# Side-chain substitutions in a nanobody against a DUF1508 protein

Target, a DUF1508 domain-containing protein from Actinomycetes: MAGTQRFDVDGETFDVTQHVTAPGRYQFAWVSGRNRGYGFTSNTSDDRAMTQEQIVSQIRSFLAQVDPDTGYLAD

Starting nanobody: QLQLVESGGGLVQPGGSLRLSCAASGFPFSDKIMAWVRQPHGKGLEYIATIAKNGNFTWYSDSVKGRFTISRDNAKNTLYLQMNSLKPEDTAMYYCAKTEGSSPDPGTIDYKGQGTQVTVSS

A model of the two together, with the target as the first chain:
Amino acid sequence: MAGTQRFDVDGETFDVTQHVTAPGRYQFAWVSGRNRGYGFTSNTSDDRAMTQEQIVSQIRSFLAQVDPDTGYLAD
Amino acid sequence: QLQLVESGGGLVQPGGSLRLSCAASGFPFSDKIMAWVRQPHGKGLEYIATIAKNGNFTWYSDSVKGRFTISRDNAKNTLYLQMNSLKPEDTAMYYCAKTEGSSPDPGTIDYKGQGTQVTVSS
Repeated sequence: MAGTQRFDVDGETFDVTQHVTAPGRYQFAWVSGRNRGYGFTSNTSDDRAMTQEQIVSQIRSFLAQVDPDTGYLAD
Repeated sequence: QLQLVESGGGLVQPGGSLRLSCAASGFPFSDKIMAWVRQPHGKGLEYIATIAKNGNFTWYSDSVKGRFTISRDNAKNTLYLQMNSLKPEDTAMYYCAKTEGSSPDPGTIDYKGQGTQVTVSS
């Protein structure tokens, strides 16, 4: 995996890794989450790299959809 | 009359690709987290991928991460799984699943279809 950058957003910690051959694809590992190994993958629509602001926005959007009782995405 | 109908399975050589489809009906598909789960012969169910209701967030098990891609088309009520670089250990019955919780735990499966067989053999 290519280099990983750590983000602290709204009290949560994520390790964010850009895909080596798909520059718009990112793996977000939720380090501070209650469920070990959980996180998400997100892609840009044009396969261009995310800006730092876009990465933070994806993290905030993900966290807003998490069920605080389980620590997983909610319906 | 909730229905999930999987298709696209088959026999493929190692290193090959398959694309699975799941046609959904009888529930508000665009409001639900969806998953692909698989069951190798004689083994339990394994969650392999999940996708948020608008498709913006996905999750993959370590066994398939980097090789499989889950996607959805909410206008067509269809869930997809693109499987690349297939291995013999990917041989299993593959199911489209609607879950009542967000946990990738087989015990949270609300409904799954009849399945489509994927066999990876040289």

The target site combined strand residues (Q27, G39–S42), a helix face (Q58, S61, F62, Q65), loop residue Y38 and the C-terminal tail, Y72–D75. In the binder's CDR2, F57 lay between strand and helix, T58 paired with the strand, and neighboring W59 rested against target Y38. Binder I33 in CDR1 and S102–P104 in CDR3 held the tail.

Numbering is sequential along each chain, not an antibody scheme. All structures were computed rather than measured, so every effect on binding is a prediction.

## Round 1: T58S/G101S

Binder T58 hydrogen-bonded to the backbone of target T41, while G101 in CDR3 had no steady partner. The pair was predicted to strengthen binding and became the baseline.

S58 kept the main-chain pairing, and S101 brushed target Y72–A74. Hydrogen bonds appeared from binder S102 to target Y38, and from framework residues F68 and T69 to target R25. Replacing glycine may have steadied CDR3, though neither substitution was tested alone.

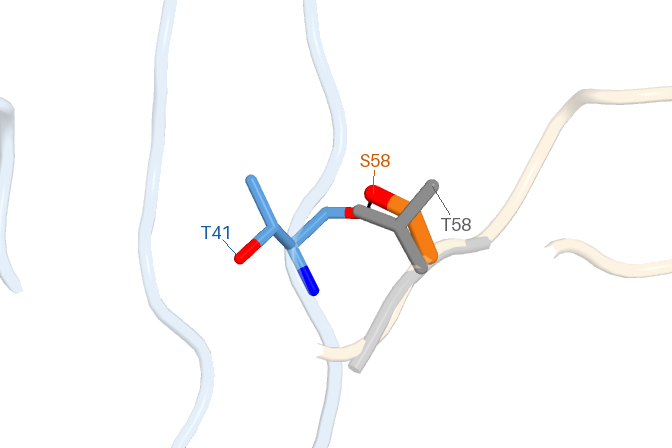
T58S beside target T41, with the old side chain gray, the new one orange and target residues blue. The close-ups each come from a single predicted structure, whose polar contacts are dashed; a bond that most other predictions lack is treated as absent in the text.

## Round 2: A52E/N54S

In CDR2, A52 grazed target Q65 and L73, and N54 made no lasting contact. The substitutions were predicted to be tolerated, without gain, and the baseline stayed.

E52 settled against target L73, S54 remained free, and binder N56 gained hydrogen bonds to target S42 and Q58. The cost of placing a charge beside leucine may have offset these additions.

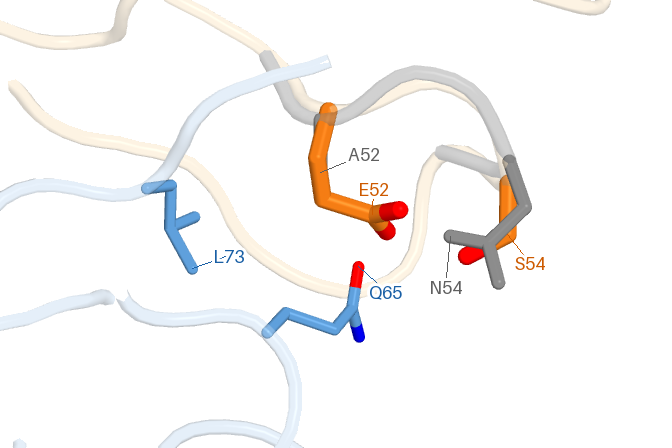
A52E/N54S with target Q65 and L73.

## Round 3: F57D/E100D

Binder F57 nestled among target F40, S61, F62, Q65 and L73, while E100 in CDR3 skimmed A74 and D75. This variant was predicted to be severely damaging and was dropped.

No reliable complex emerged. A small carboxylate probably could not replace a ring in that largely hydrophobic pocket, although E100D may have contributed.

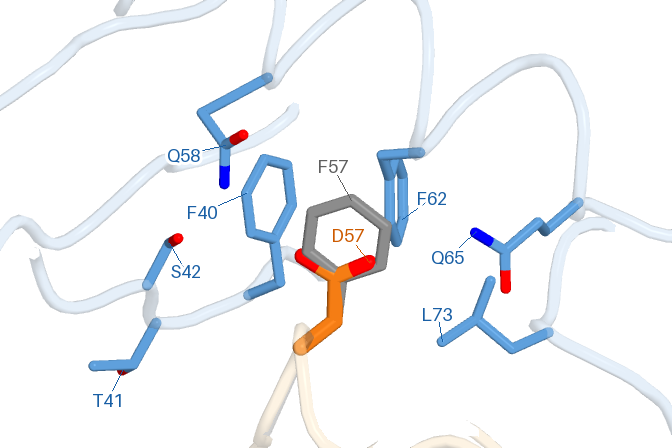
F57D overlaid on the earlier pose, with target residues including F40, F62 and L73.

## Round 4: K53R/F57Y

K53 in CDR2 lightly touched target A74 and D75, and F57 filled the pocket. Predicted binding weakened, so the baseline stood.

R53 hydrogen-bonded to the target's A74 backbone and leaned on D75. Y57 hydrogen-bonded to target Q58, S61 and F62 but no longer packed against Q65 or L73. Those bonds may not have repaid the cost of burying a hydroxyl.

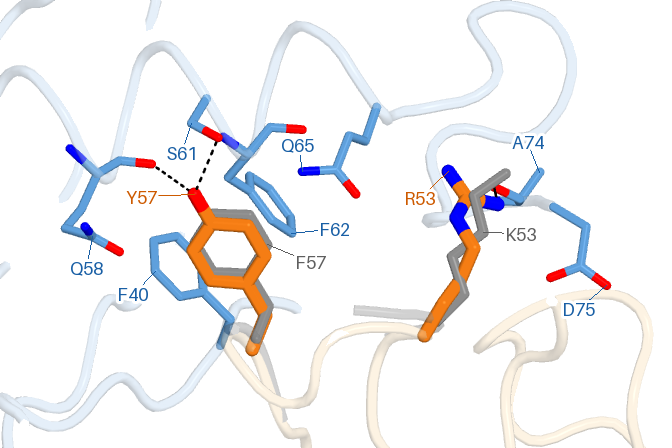
K53R/F57Y with target residues including F40, S61, F62, A74 and D75.

## Round 5: I33E/E100V

Binder I33 lay against target L73 and A74, with E100 at the edge of A74 and D75. The pair was predicted to weaken binding greatly and was discarded.

The nanobody could not be placed with confidence. Glutamate plausibly spoiled a nonpolar contact and brought negative charge near target D75, but valine's share was unresolved.

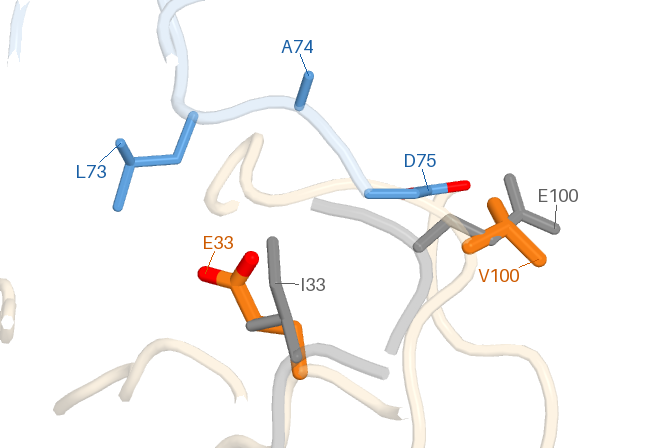
I33E/E100V with target L73, A74 and D75.

## Round 6: S101L/S103M

In CDR3, S101 made glancing contact with target Y72–A74, and S103 rested on Y72. A large loss of binding was predicted, and neither substitution was kept.

L101 reached target T70 and A74, M103 stayed on Y72, and binder F68 lost its bond to target R25. These contacts hardly explained so large a loss; the loop may need small or polar residues to hold its shape.

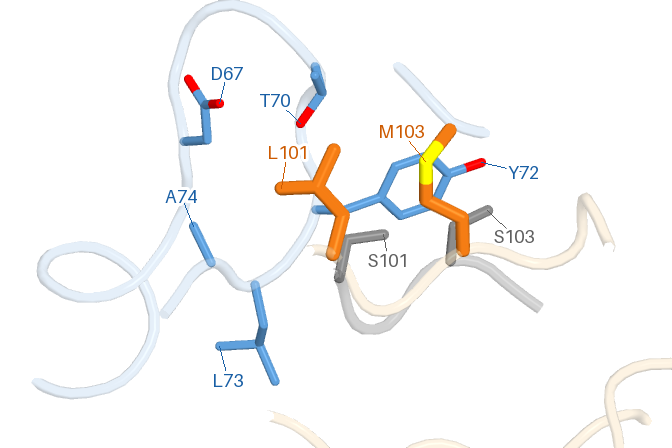
S101L/S103M with target D67, T70 and Y72–A74.

## Round 7: N56R/F57T

Binder N56 sat loosely by target T41, S42, Q58, S61 and Q65, next to F57 in its pocket. Replacing both was predicted to be highly damaging, leaving the baseline unchanged.

The model gave no dependable binding arrangement. Threonine is uncharged but small, so the result suggested that lost ring volume mattered, with the bulky arginine another possible cause.

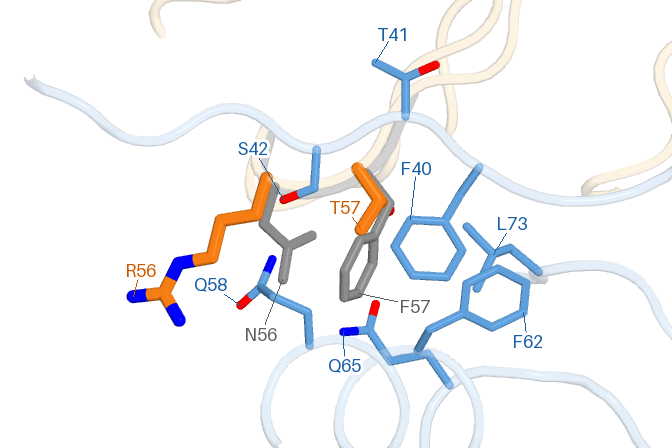
N56R/F57T overlaid on the earlier pose, with target residues including F40, S42, Q58 and F62.

## Round 8: K53L/P104L

Binder K53 bordered target A74 and D75, while P104 lay against Y72. The leucines were predicted to weaken binding sharply and were not retained.

The pose was too uncertain to read contacts from. Losing proline may have loosened CDR3, and losing lysine removed a positive charge near the acidic tail.

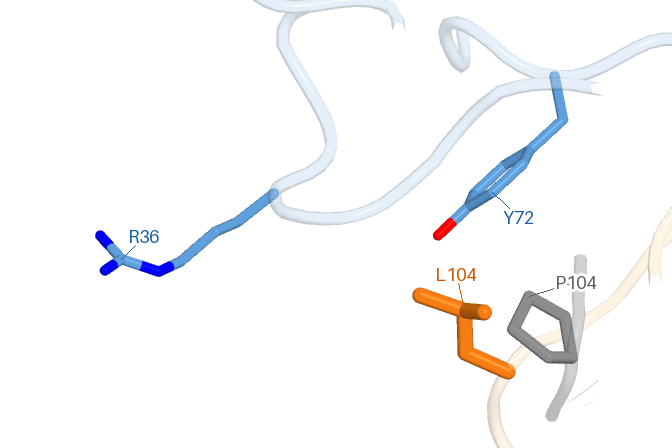
P104L overlaid on the earlier pose, with target R36 and Y72.

## Round 9: A52Q/S101R

Binder A52 had marginal contact with target Q65 and L73, as did S101 with Y72–A74. This combination was predicted to be damaging and was set aside.

Q52 hydrogen-bonded to target Q65 and met L73, while R101 lay on A74. The binder's G66 and S102 backbones gained bonds to target H19 and Y38, respectively. However, target L73 lost its packing with binder I33 and a hydrogen bond from S102, suggesting that the longer side chains disturbed the hold on the tail.

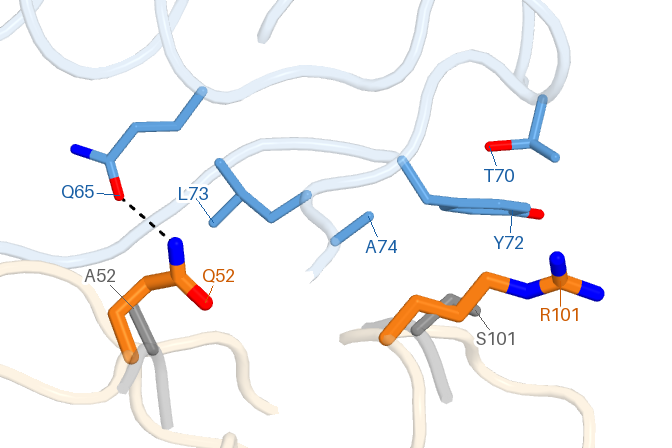
A52Q/S101R with target Q65, T70 and Y72–A74.

## Round 10: D31L/I33A

In CDR1, D31 just reached target D75, and I33 covered L73 and A74. Binding was predicted to weaken, and the baseline was retained.

Neither new residue held a steady contact, and binder S102 lost its bond to target Y38. Alanine was probably too short to support the tail.

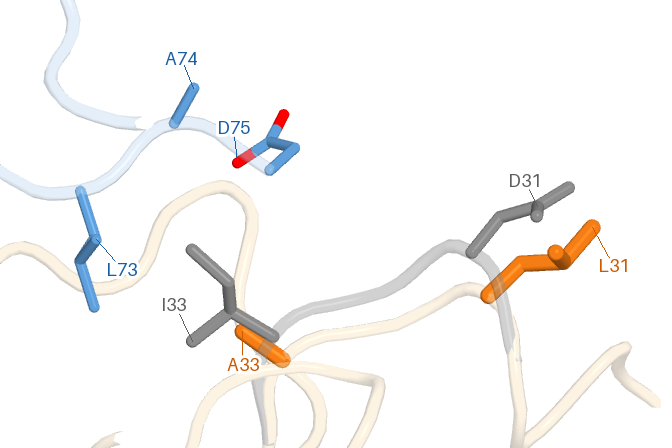
D31L/I33A with target L73, A74 and D75.

## Round 11: A52P/S101A

Binder A52 sat at the fringe of target Q65 and L73, and S101 at that of Y72–A74. The prediction was for much weaker binding, so both were left as they were.

No trustworthy pose was obtained. Proline may have distorted the CDR2 backbone, though removing the serine hydroxyl could also have mattered.

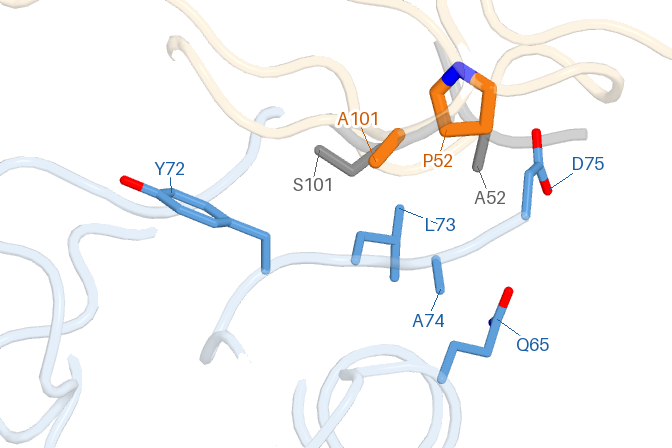
A52P/S101A with target Q65 and Y72–D75.

## Round 12: I33L/E100R

Binder I33 contacted target L73 and A74, while E100 only grazed A74 and D75. The pair was predicted to be advantageous and joined the baseline.

L33 preserved the packing and added a backbone hydrogen bond to target D75, with which R100 paired main chain to main chain. Binder S101 bonded to the target's L73 backbone, although F68 lost its bond to target R25 and binder D110 came near the like-charged D75. Exchanging an acid for a base plausibly suited the acidic tail, and leucine may have helped seat it.

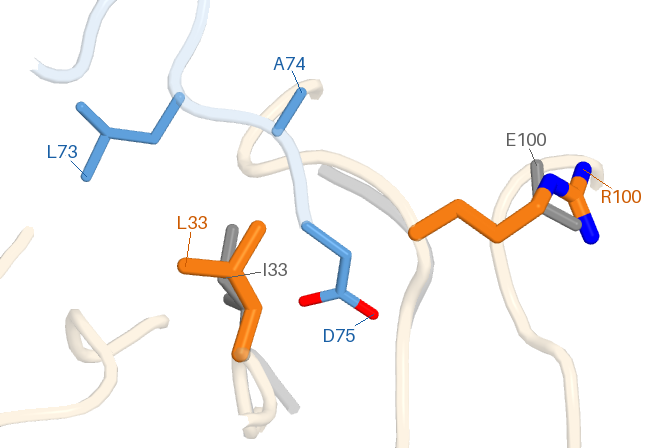
I33L/E100R with target L73, A74 and D75.

## Round 13: A52D/F57Y

Binder A52 skirted target Q65 and L73, and F57 now sat against F40, S61, F62 and Q65. These substitutions were predicted to weaken binding and were not adopted.

D52 remained peripheral. Y57 hydrogen-bonded to target Q58 and S61 but gave up packing with Q65. The resemblance to round 4 suggested that the pocket preferred a ring without a hydroxyl.

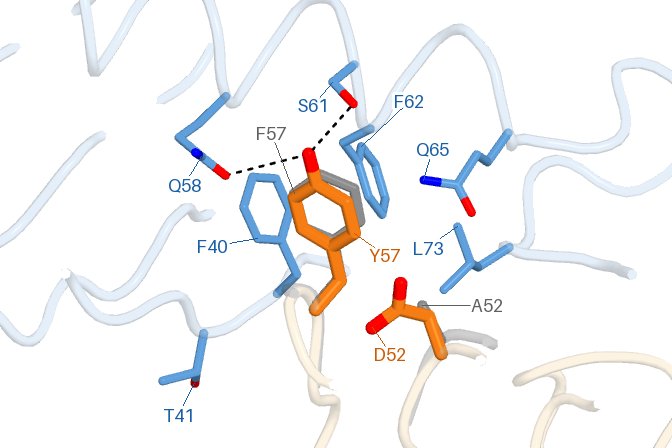
A52D/F57Y with target residues including F40, Q58, S61, F62 and Q65.

## Round 14: F57D/T99K

Binder F57 occupied the pocket between strand and helix, and T99 in CDR3 brushed target D75. The variant was predicted to be very damaging and went no further.

As in round 3, no convincing complex formed. Any attraction between lysine and the tail apparently could not make up for aspartate replacing the ring.

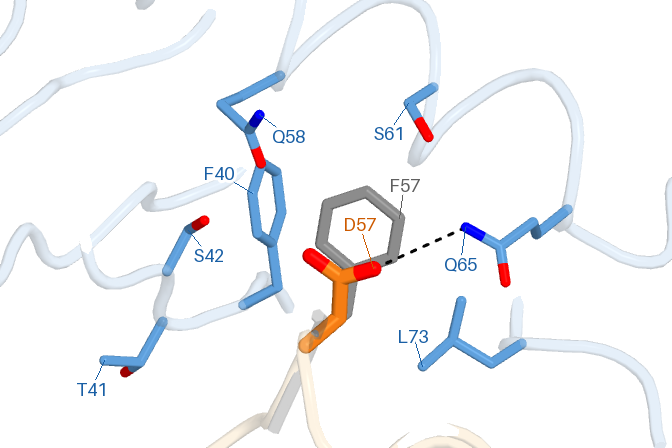
F57D with target residues including F40, S61, Q65 and L73.

## Round 15: L33K/S58Y

Binder L33 engaged target L73–D75, and S58 paired with the T41 backbone. Predicted binding fell steeply, and the baseline held.

The binding geometry was left uncertain. Lysine may have suited the nonpolar patch poorly despite the nearby acid, or tyrosine may have crowded the strand pairing.

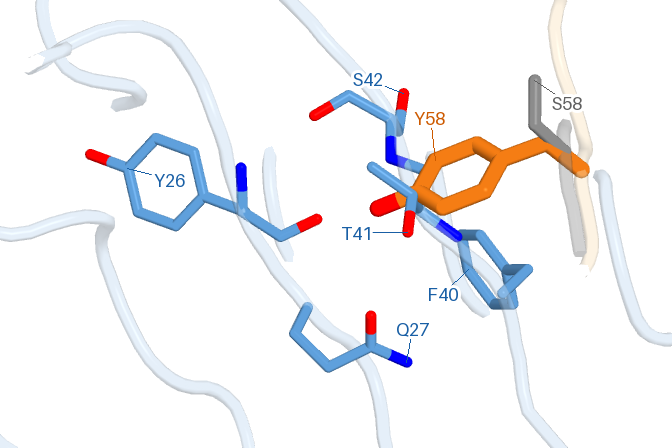
S58Y overlaid on the earlier pose, with target Y26, Q27 and F40–S42.

## Round 16: A52S/N54D

Binder A52 lightly met target Q65 and L73, whereas N54 had no stable partner. Together the substitutions were predicted to strengthen binding, and both were carried forward.

S52 kept the same faint contacts, and D54 just reached target Q65. The contacts did not explain the gain; an effect on the CDR2 turn was one possibility.

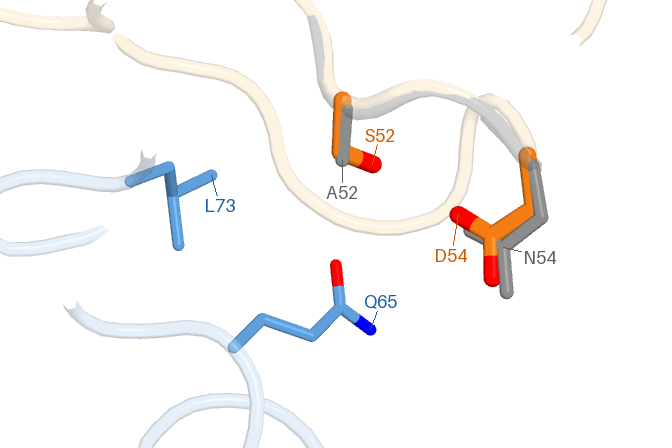
A52S/N54D with target Q65 and L73.

## Round 17: K32Y/R100E

K32 in CDR1 grazed target D75, and binder R100 paired with that residue's backbone. The change was predicted to be damaging and was not kept.

Y32 stayed marginal and E100 preserved the pairing. Binder S58 gained a bond to target T41, but L33 lost its bond to D75. Removing two positive charges and adding a negative one probably made this surface less welcoming to the tail.

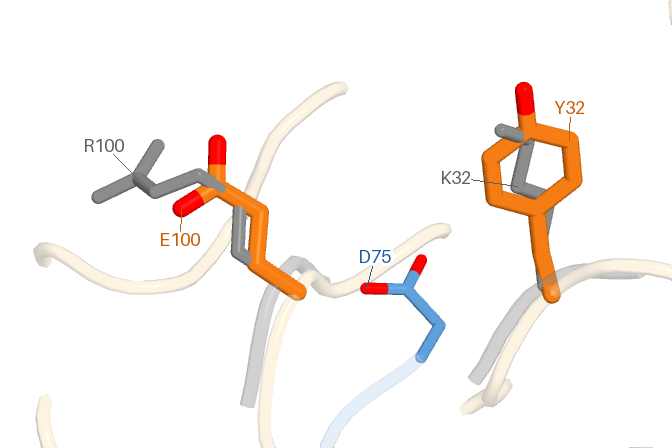
K32Y/R100E with target D75.

## The resulting design and what the target wants

The best design carried I33L/A52S/N54D/T58S/E100R/G101S, from rounds 1, 12 and 16. It was predicted to bind far more strongly than the start, with a confidently modeled interface.

Final nanobody: QLQLVESGGGLVQPGGSLRLSCAASGFPFSDKLMAWVRQPHGKGLEYIATISKDGNFSWYSDSVKGRFTISRDNAKNTLYLQMNSLKPEDTAMYYCAKTRSSSPDPGTIDYKGQGTQVTVSS

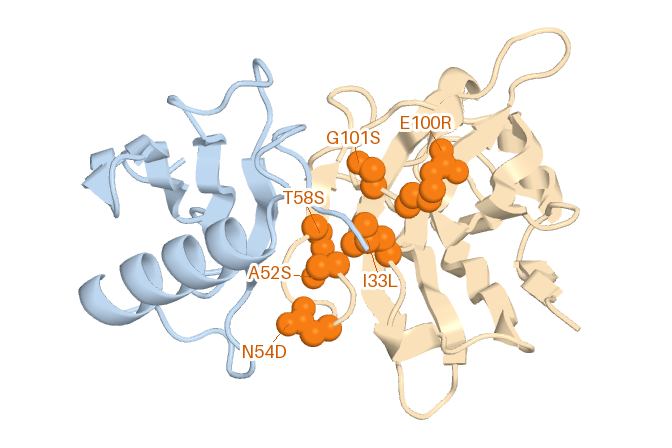
The final complex, with the target pale blue, the binder pale orange and side chains that differ from the start as orange spheres.

Because substitutions came in pairs, preferences at single positions are inferences. On the strand and helix side, the predictions favored phenylalanine at binder position 57, against target F40, S61, F62 and Q65. Every variant with aspartate, threonine or tyrosine there fared worse. A small residue at binder 58 suited backbone pairing with target T41, flanked by N56 at target S42 and by W59, never varied, at target Y38. Nearby, binder S52 and D54 were favored together.

At the target's tail, the predictions favored a branched hydrophobic residue at binder 33, best as leucine alongside R100, with positive charge retained near target D75. They also favored serines at binder 101–103, followed by P104, to hydrogen-bond with the target's L73 backbone and Y38 and to cover Y72.

The predictions argued against charge or a much shorter side chain at binder 33 and 57, bulk at 58, 101 and 103, and proline at 52. Extra hydrogen bonds brought no predicted benefit in variants that gave up existing packing at 33 or 57.